The starting design was a 75-residue helical minibinder set against a DUF7793 domain-containing protein from Saprospira.

Target sequence: MKKEVNTDLARVWALSPNLMKEVYYRTKANDIALVREHIRLCHETFGLKKYYITDIRLLKSASREAREYMRNHSGAAAAAIIVGGGLSKMVGNMYMSFSKPLYPTRIFRDEKKAIAWLVEQGAEAPKNMQR

Starting binder sequence: MVELIKDFLPLFKEAFLEDEPEDVYEAFKQFVDDFRIEIAKLGGEEREEAEKALKEAIEEFLKFAKKVEEERENS

Here is the predicted structure of the unmutated complex.
Amino acid sequence: MKKEVNTDLARVWALSPNLMKEVYYRTKANDIALVREHIRLCHETFGLKKYYITDIRLLKSASREAREYMRNHSGAAAAAIIVGGGLSKMVGNMYMSFSKPLYPTRIFRDEKKAIAWLVEQGAEAPKNMQR
Amino acid sequence: MVELIKDFLPLFKEAFLEDEPEDVYEAFKQFVDDFRIEIAKLGGEEREEAEKALKEAIEEFLKFAKKVEEERENS
């Protein structure tokens, strides 16, 4: 059973019943209307209190309004943010520093370490995608 | 606050070397705006120290960026 949604900002799909991976394919997350719709679609498709691997390697900016909306409305149980170098790393750090996530959140460069940490938080490990 | 401002400066310098200048300048402006909002919530000596640190970070980044752009034009 595969659930997947493609929003204007990211592709999101289930790796396990309670673990979702999202990969941003935009360089900017500044438009609050797009962020609101992204969250709505995720909630409609997957429900609340899920664990997220959030890959922002392509993101170069995210407005304060967008970051605060994500913090206040994501409803995640925990999130692992995958960053790259350059501006992606800066965006991740700005989120952690200014938005102060309401749920356990940590930055990673390595997806396997991110999954391991989320499993410690309560995520169900993805059997067929775990390597 | 001062420590946080100083922690971000190397990230912007690294980004300027790896990303398009226009994208980095836009992100740096957002960074400055975010800090101004947070600094406005402070008072007294803590606010003054943070304002000074932000001003110094802006000056240092712009000096670095100008130097890099000049070197690119001369190569």

The binder's first helix laid L4, F8, L11, F12 and A15 along the target stretch from G86 to S97. Its second helix touched target L87 and F98 and presented acidic side chains to target K28, K60, R64 and R67. All structures and outcomes described here come from prediction, and no affinity was measured. Each mutant was built on the best design so far, called the template, and residues belong to the binder unless assigned to the target.

Q30->M, in the second helix, left computed binding about level. Glutamine had only grazed target S63 and R64, whereas methionine rested against target S61, a contact that brought no evident benefit.

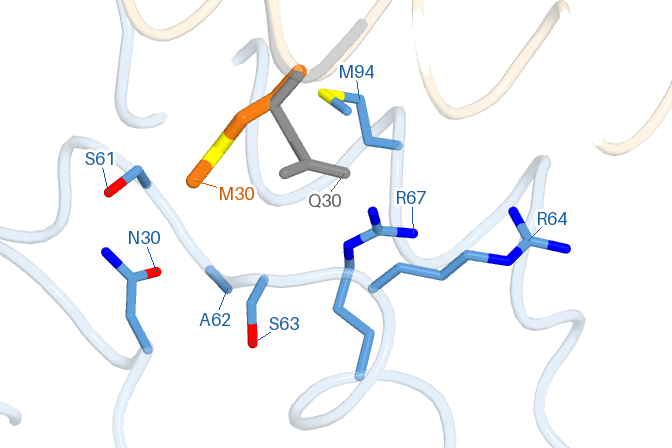
Q30->M near target S61, S63 and R64, with the old side chain in gray, the new one in orange and target residues in blue. Throughout, dashed lines are the polar contacts of just the one model drawn; the discussion ignores those that don't recur across predictions.

Q30->R had a neutral predicted effect. Arginine formed a hydrogen bond to target S61 and leaned on target S63, while D34 gained contact with target M94. With three different side chains performing alike, position 30 appeared tolerant, and glutamine stayed.

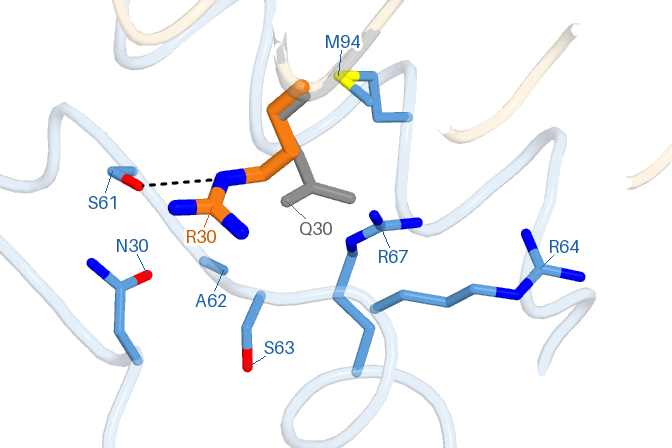
Q30->R beside target S61, S63 and R64.

With D33->E, computed binding was essentially unchanged. Neither acid made lasting contact with the target from this second-helix position, and the template remained the starting design.

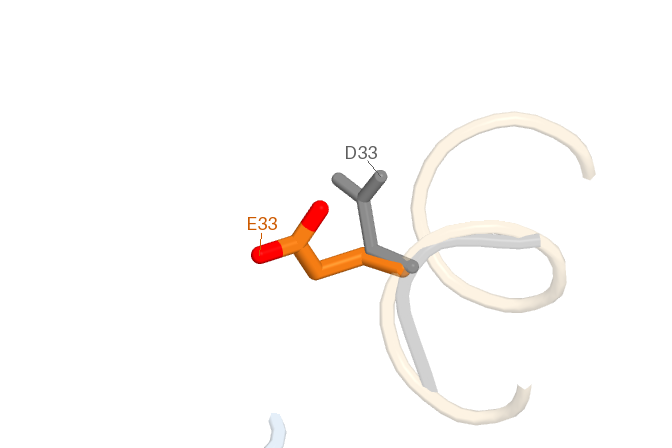
D33->E, with no target residue near enough to be drawn.

F31->L, also in the second helix, had a positive predicted effect. Phenylalanine had scarcely reached target M94, but leucine settled against both M94 and F98 of the target. The smaller, branched side chain probably fitted this hydrophobic patch better than a flat ring. This mutant became the template.

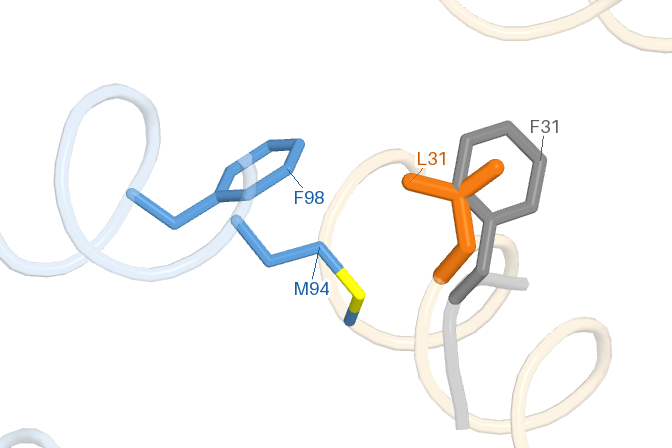
F31->L with target M94 and F98.

When D19->M was combined with I37->Q, computed binding went down sharply. In the loop after the first helix, D19 had formed a salt bridge with target K60 and a hydrogen bond to the backbone of target L87. Methionine touched both residues but made neither bond. In the second helix, Q37 stayed against target R64 and added a hydrogen bond to it. Losing the loop's polar bonds was a plausible cause, although neither replacement was tested alone.

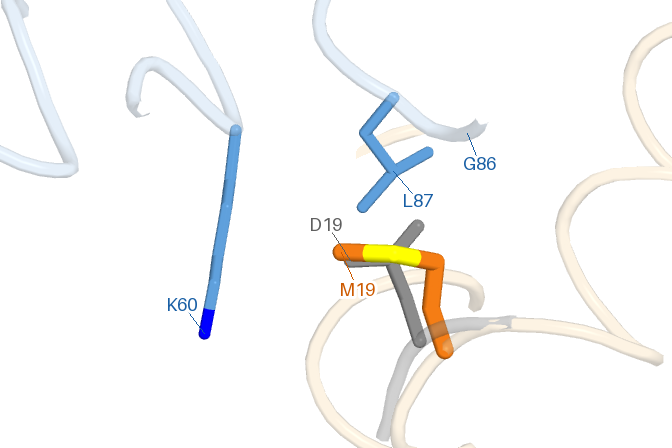
D19->M among target K60, G86 and L87.

The predicted effect of F8->W was strongly negative. From the first helix, phenylalanine had nestled among target M90, N93, M94, S97 and F98. Tryptophan retained most of these neighbours, but both it and L4 lost target S97, suggesting that the larger ring disturbed the seating of the helix.

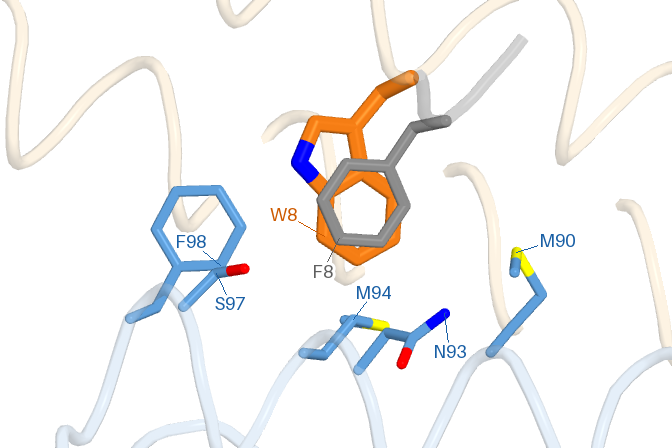
F8->W with target M90, N93, M94, S97 and F98.

Pairing F8->D with D23->L sent computed binding far down. Aspartate found no stable contact in the largely hydrophobic site of F8, and L4 again parted from target S97. In the second helix, L23 gave up the salt bridge to target K60 and merely brushed target L87. Either replacement could have contributed.

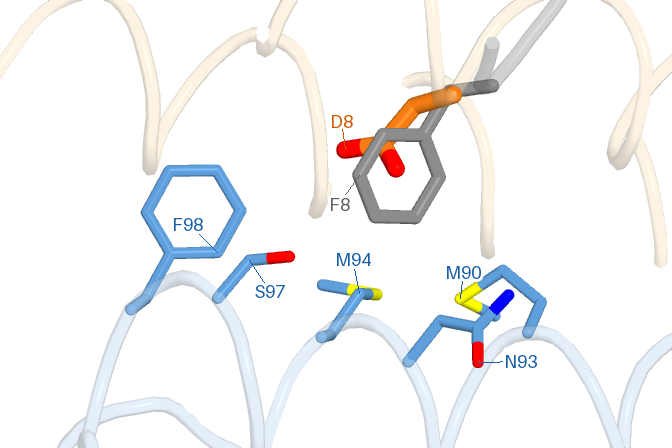
F8->D facing target M90, N93, M94, S97 and F98.

For D34->M, the predicted effect was large and negative. The second-helix aspartate had formed salt bridges with target R64 and R67 while touching target F98. Methionine lay against target R67, M94 and F98 but could not pair with a charge. Elsewhere, L11 gained target N93, while D23, E26 and I37 lost contacts with target K60, K28 and R64, respectively. Added hydrophobic contact apparently could not make up for the salt bridges.

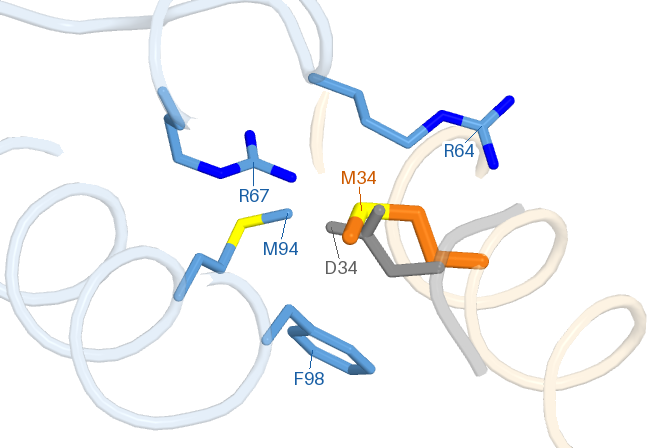
D34->M beside target R64, R67, M94 and F98.

Computed binding went down steeply with F8->R. Arginine exchanged all of the ring's packing for a hydrogen bond to target S97, and its charge was probably ill suited to a site lined by methionine and phenylalanine.

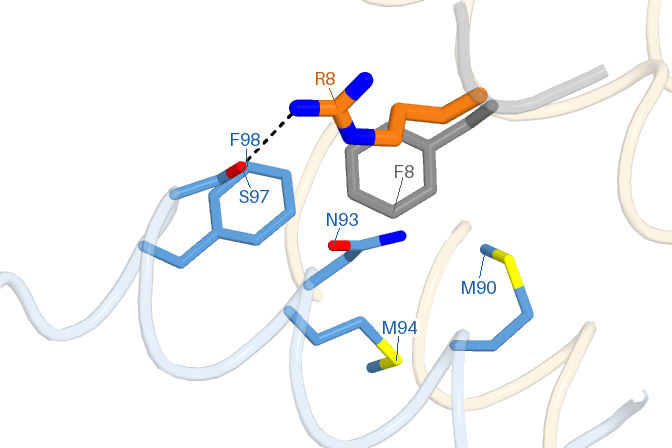
F8->R near target M90, M94, S97 and F98.

The mutant carrying L11->H and D34->Y had a strongly negative predicted effect. In the template, first-helix L11 touched target M90 and D34 paired with target R64 and R67. The mutant could not be placed reliably on the target, so its contacts offered no explanation. Removal of the acid may have mattered, as with D34->M, but the histidine's share was unknown.

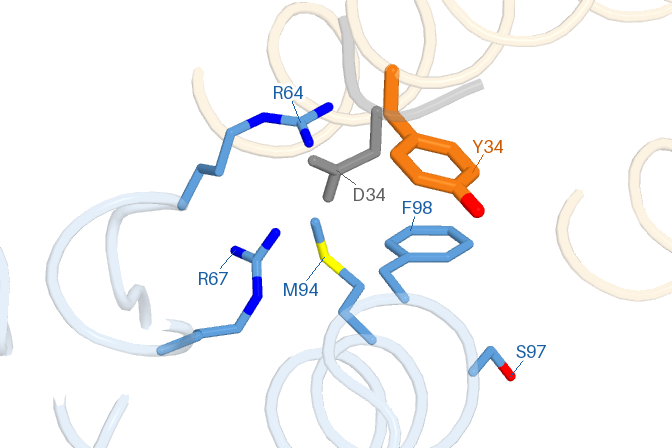
D34->Y with target R64, R67, M94 and F98.

With D7->F and A27->V together, computed binding went up. D7 in the first helix had lacked a steady partner, whereas phenylalanine lay against target N93. In the second helix, alanine had only skimmed the surface, and valine reached target S61 and L87. Q30 gained a hydrogen bond to target S61, while D23 lost its hold on target K60. Both larger, nonpolar side chains may have filled unused space, though their contributions could not be separated. Both were carried into the template.

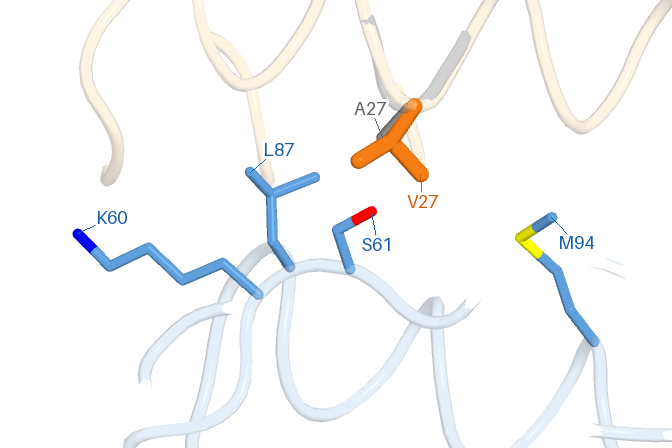
A27->V among target K60, S61, L87 and M94.

V27->K drove computed binding far down. Lysine kept valine's neighbours, added target V91 and M94, and formed a hydrogen bond to the backbone of target A62. However, it also brought a positive charge close to target R67 in partly hydrophobic surroundings, which likely outweighed the added contacts.

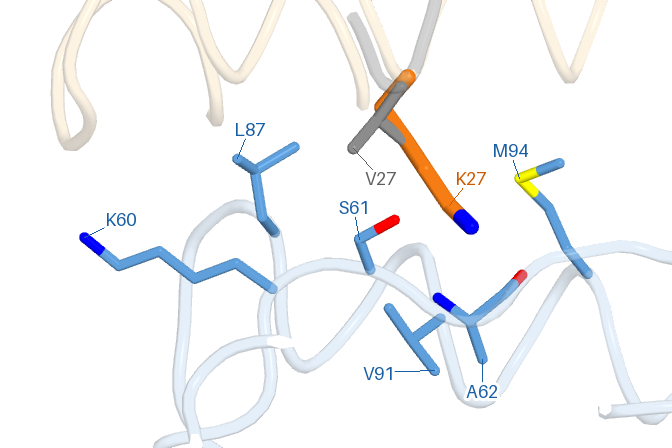
V27->K with target S61, A62, L87, V91 and M94.

E69->R made no appreciable difference to computed binding and was not retained. This third-helix position had no steady target contact with either charge.

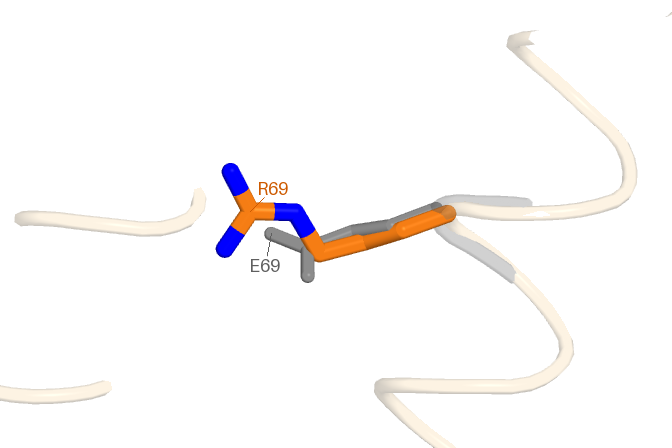
E69->R, with no target residue within drawing range.

The predicted effect of E14->D was neutral. The shorter acid lost the salt bridge from the first helix to target K89, implying that this pairing contributed little. The template kept glutamate.

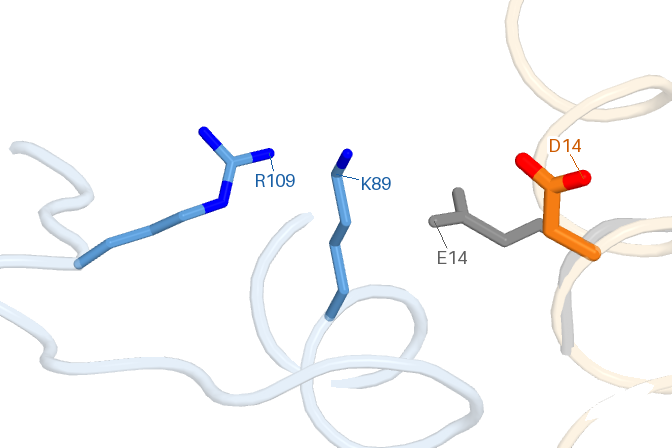
E14->D near target K89 and R109.

After D19->E, computed binding held steady. Unlike methionine, glutamate preserved the salt bridge to target K60 and the hydrogen bond to the backbone of target L87. D23 regained its salt bridge with target K60, and E18 lost packing against target G86. Either acid seemed to serve, and the template was unchanged.

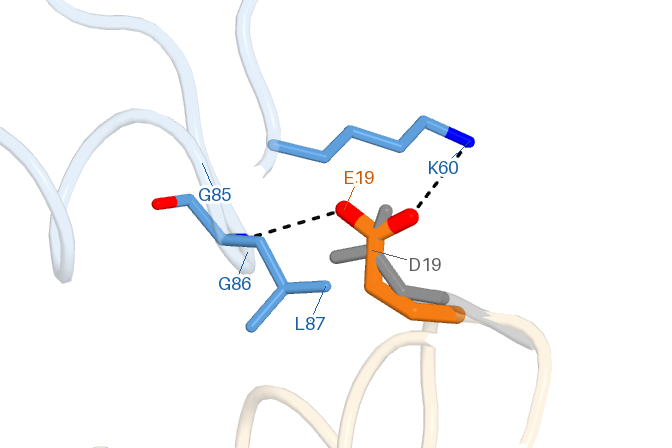
D19->E beside target K60, G85, G86 and L87.

Together, F8->I and V24->M had a large negative predicted effect. Isoleucine kept only target F98 from the ring's neighbours, while F7 lost target N93 and L11 lost target K89 and M90. In the second helix, M24 touched target L87 as valine had, and D23 regained its salt bridge to target K60. The losses along the first helix pointed to position 8, without excluding a cost at position 24.

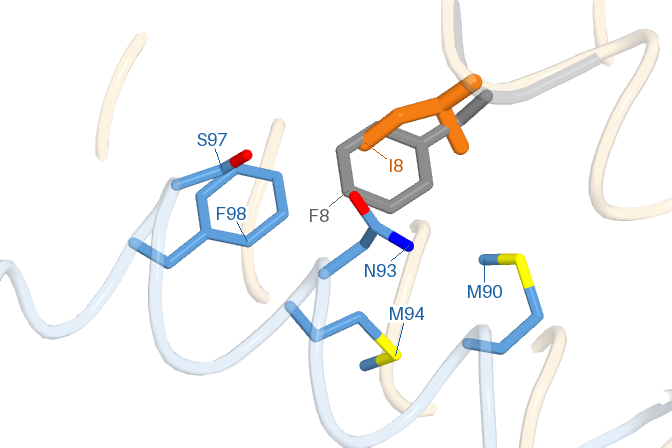
F8->I with target M90, N93, M94, S97 and F98.

Computed binding went up with F12->L, in the first helix. Leucine met target M90 just as phenylalanine had, so the contact changes lay elsewhere. V27 gained target M90 and E26 formed a hydrogen bond to target N30, while L11 left target M90 and Q30 lost its bond to target S61. The smaller side chain may have let the helices settle differently, though the contacts gave no clear cause. The replacement was kept.

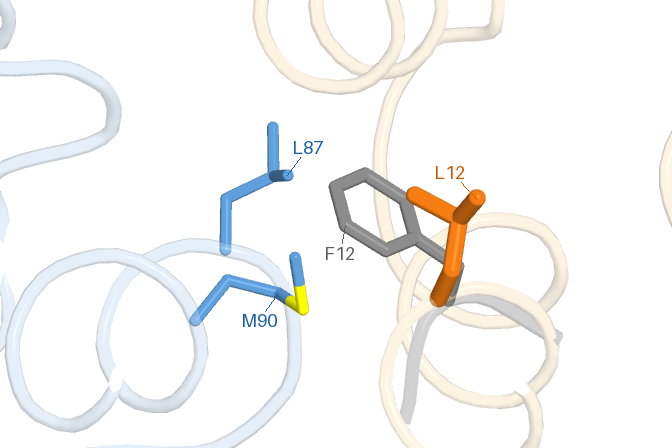
F12->L next to target L87 and M90.

This last mutant was the best of the series. It carried D7->F, F12->L, A27->V and F31->L, had a confidently modelled interface, and stood far above the starting design in computed binding.

Final binder sequence: MVELIKFFLPLLKEAFLEDEPEDVYEVFKQLVDDFRIEIAKLGGEEREEAEKALKEAIEEFLKFAKKVEEERENS

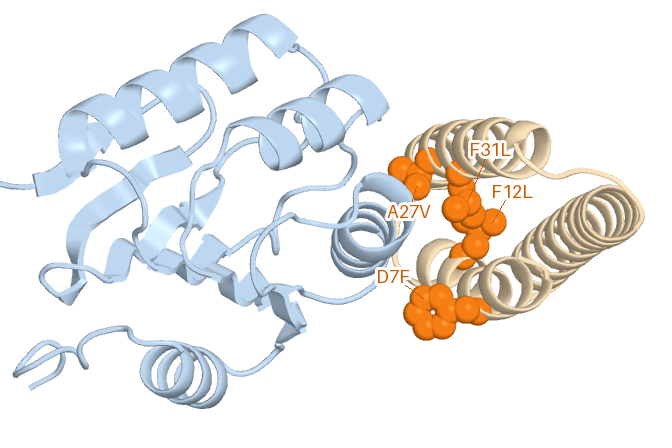
The final complex, with the target in pale blue, the binder in pale orange and side chains that differ from the start as orange spheres.

Overall, the predictions favored a closely fitted hydrophobic face over target L87, M90, M94 and F98, bordered by acids. Phenylalanine was preferred at binder position 8, and leucine over phenylalanine at positions 12 and 31. Phenylalanine at 7 and valine at 27 were favored as a pair. At the borders, the predictions favored aspartate at 34, facing target R64 and R67, and probably either acid at 19, facing target K60 and the L87 backbone. Positions 14, 30, 33 and 69 tolerated the replacements tried. The changes predicted to be worth avoiding were a bulkier or charged residue at 8 (and probably a smaller one), a positive charge at 27, and removal of the acid at 34 or, less certainly, at 19.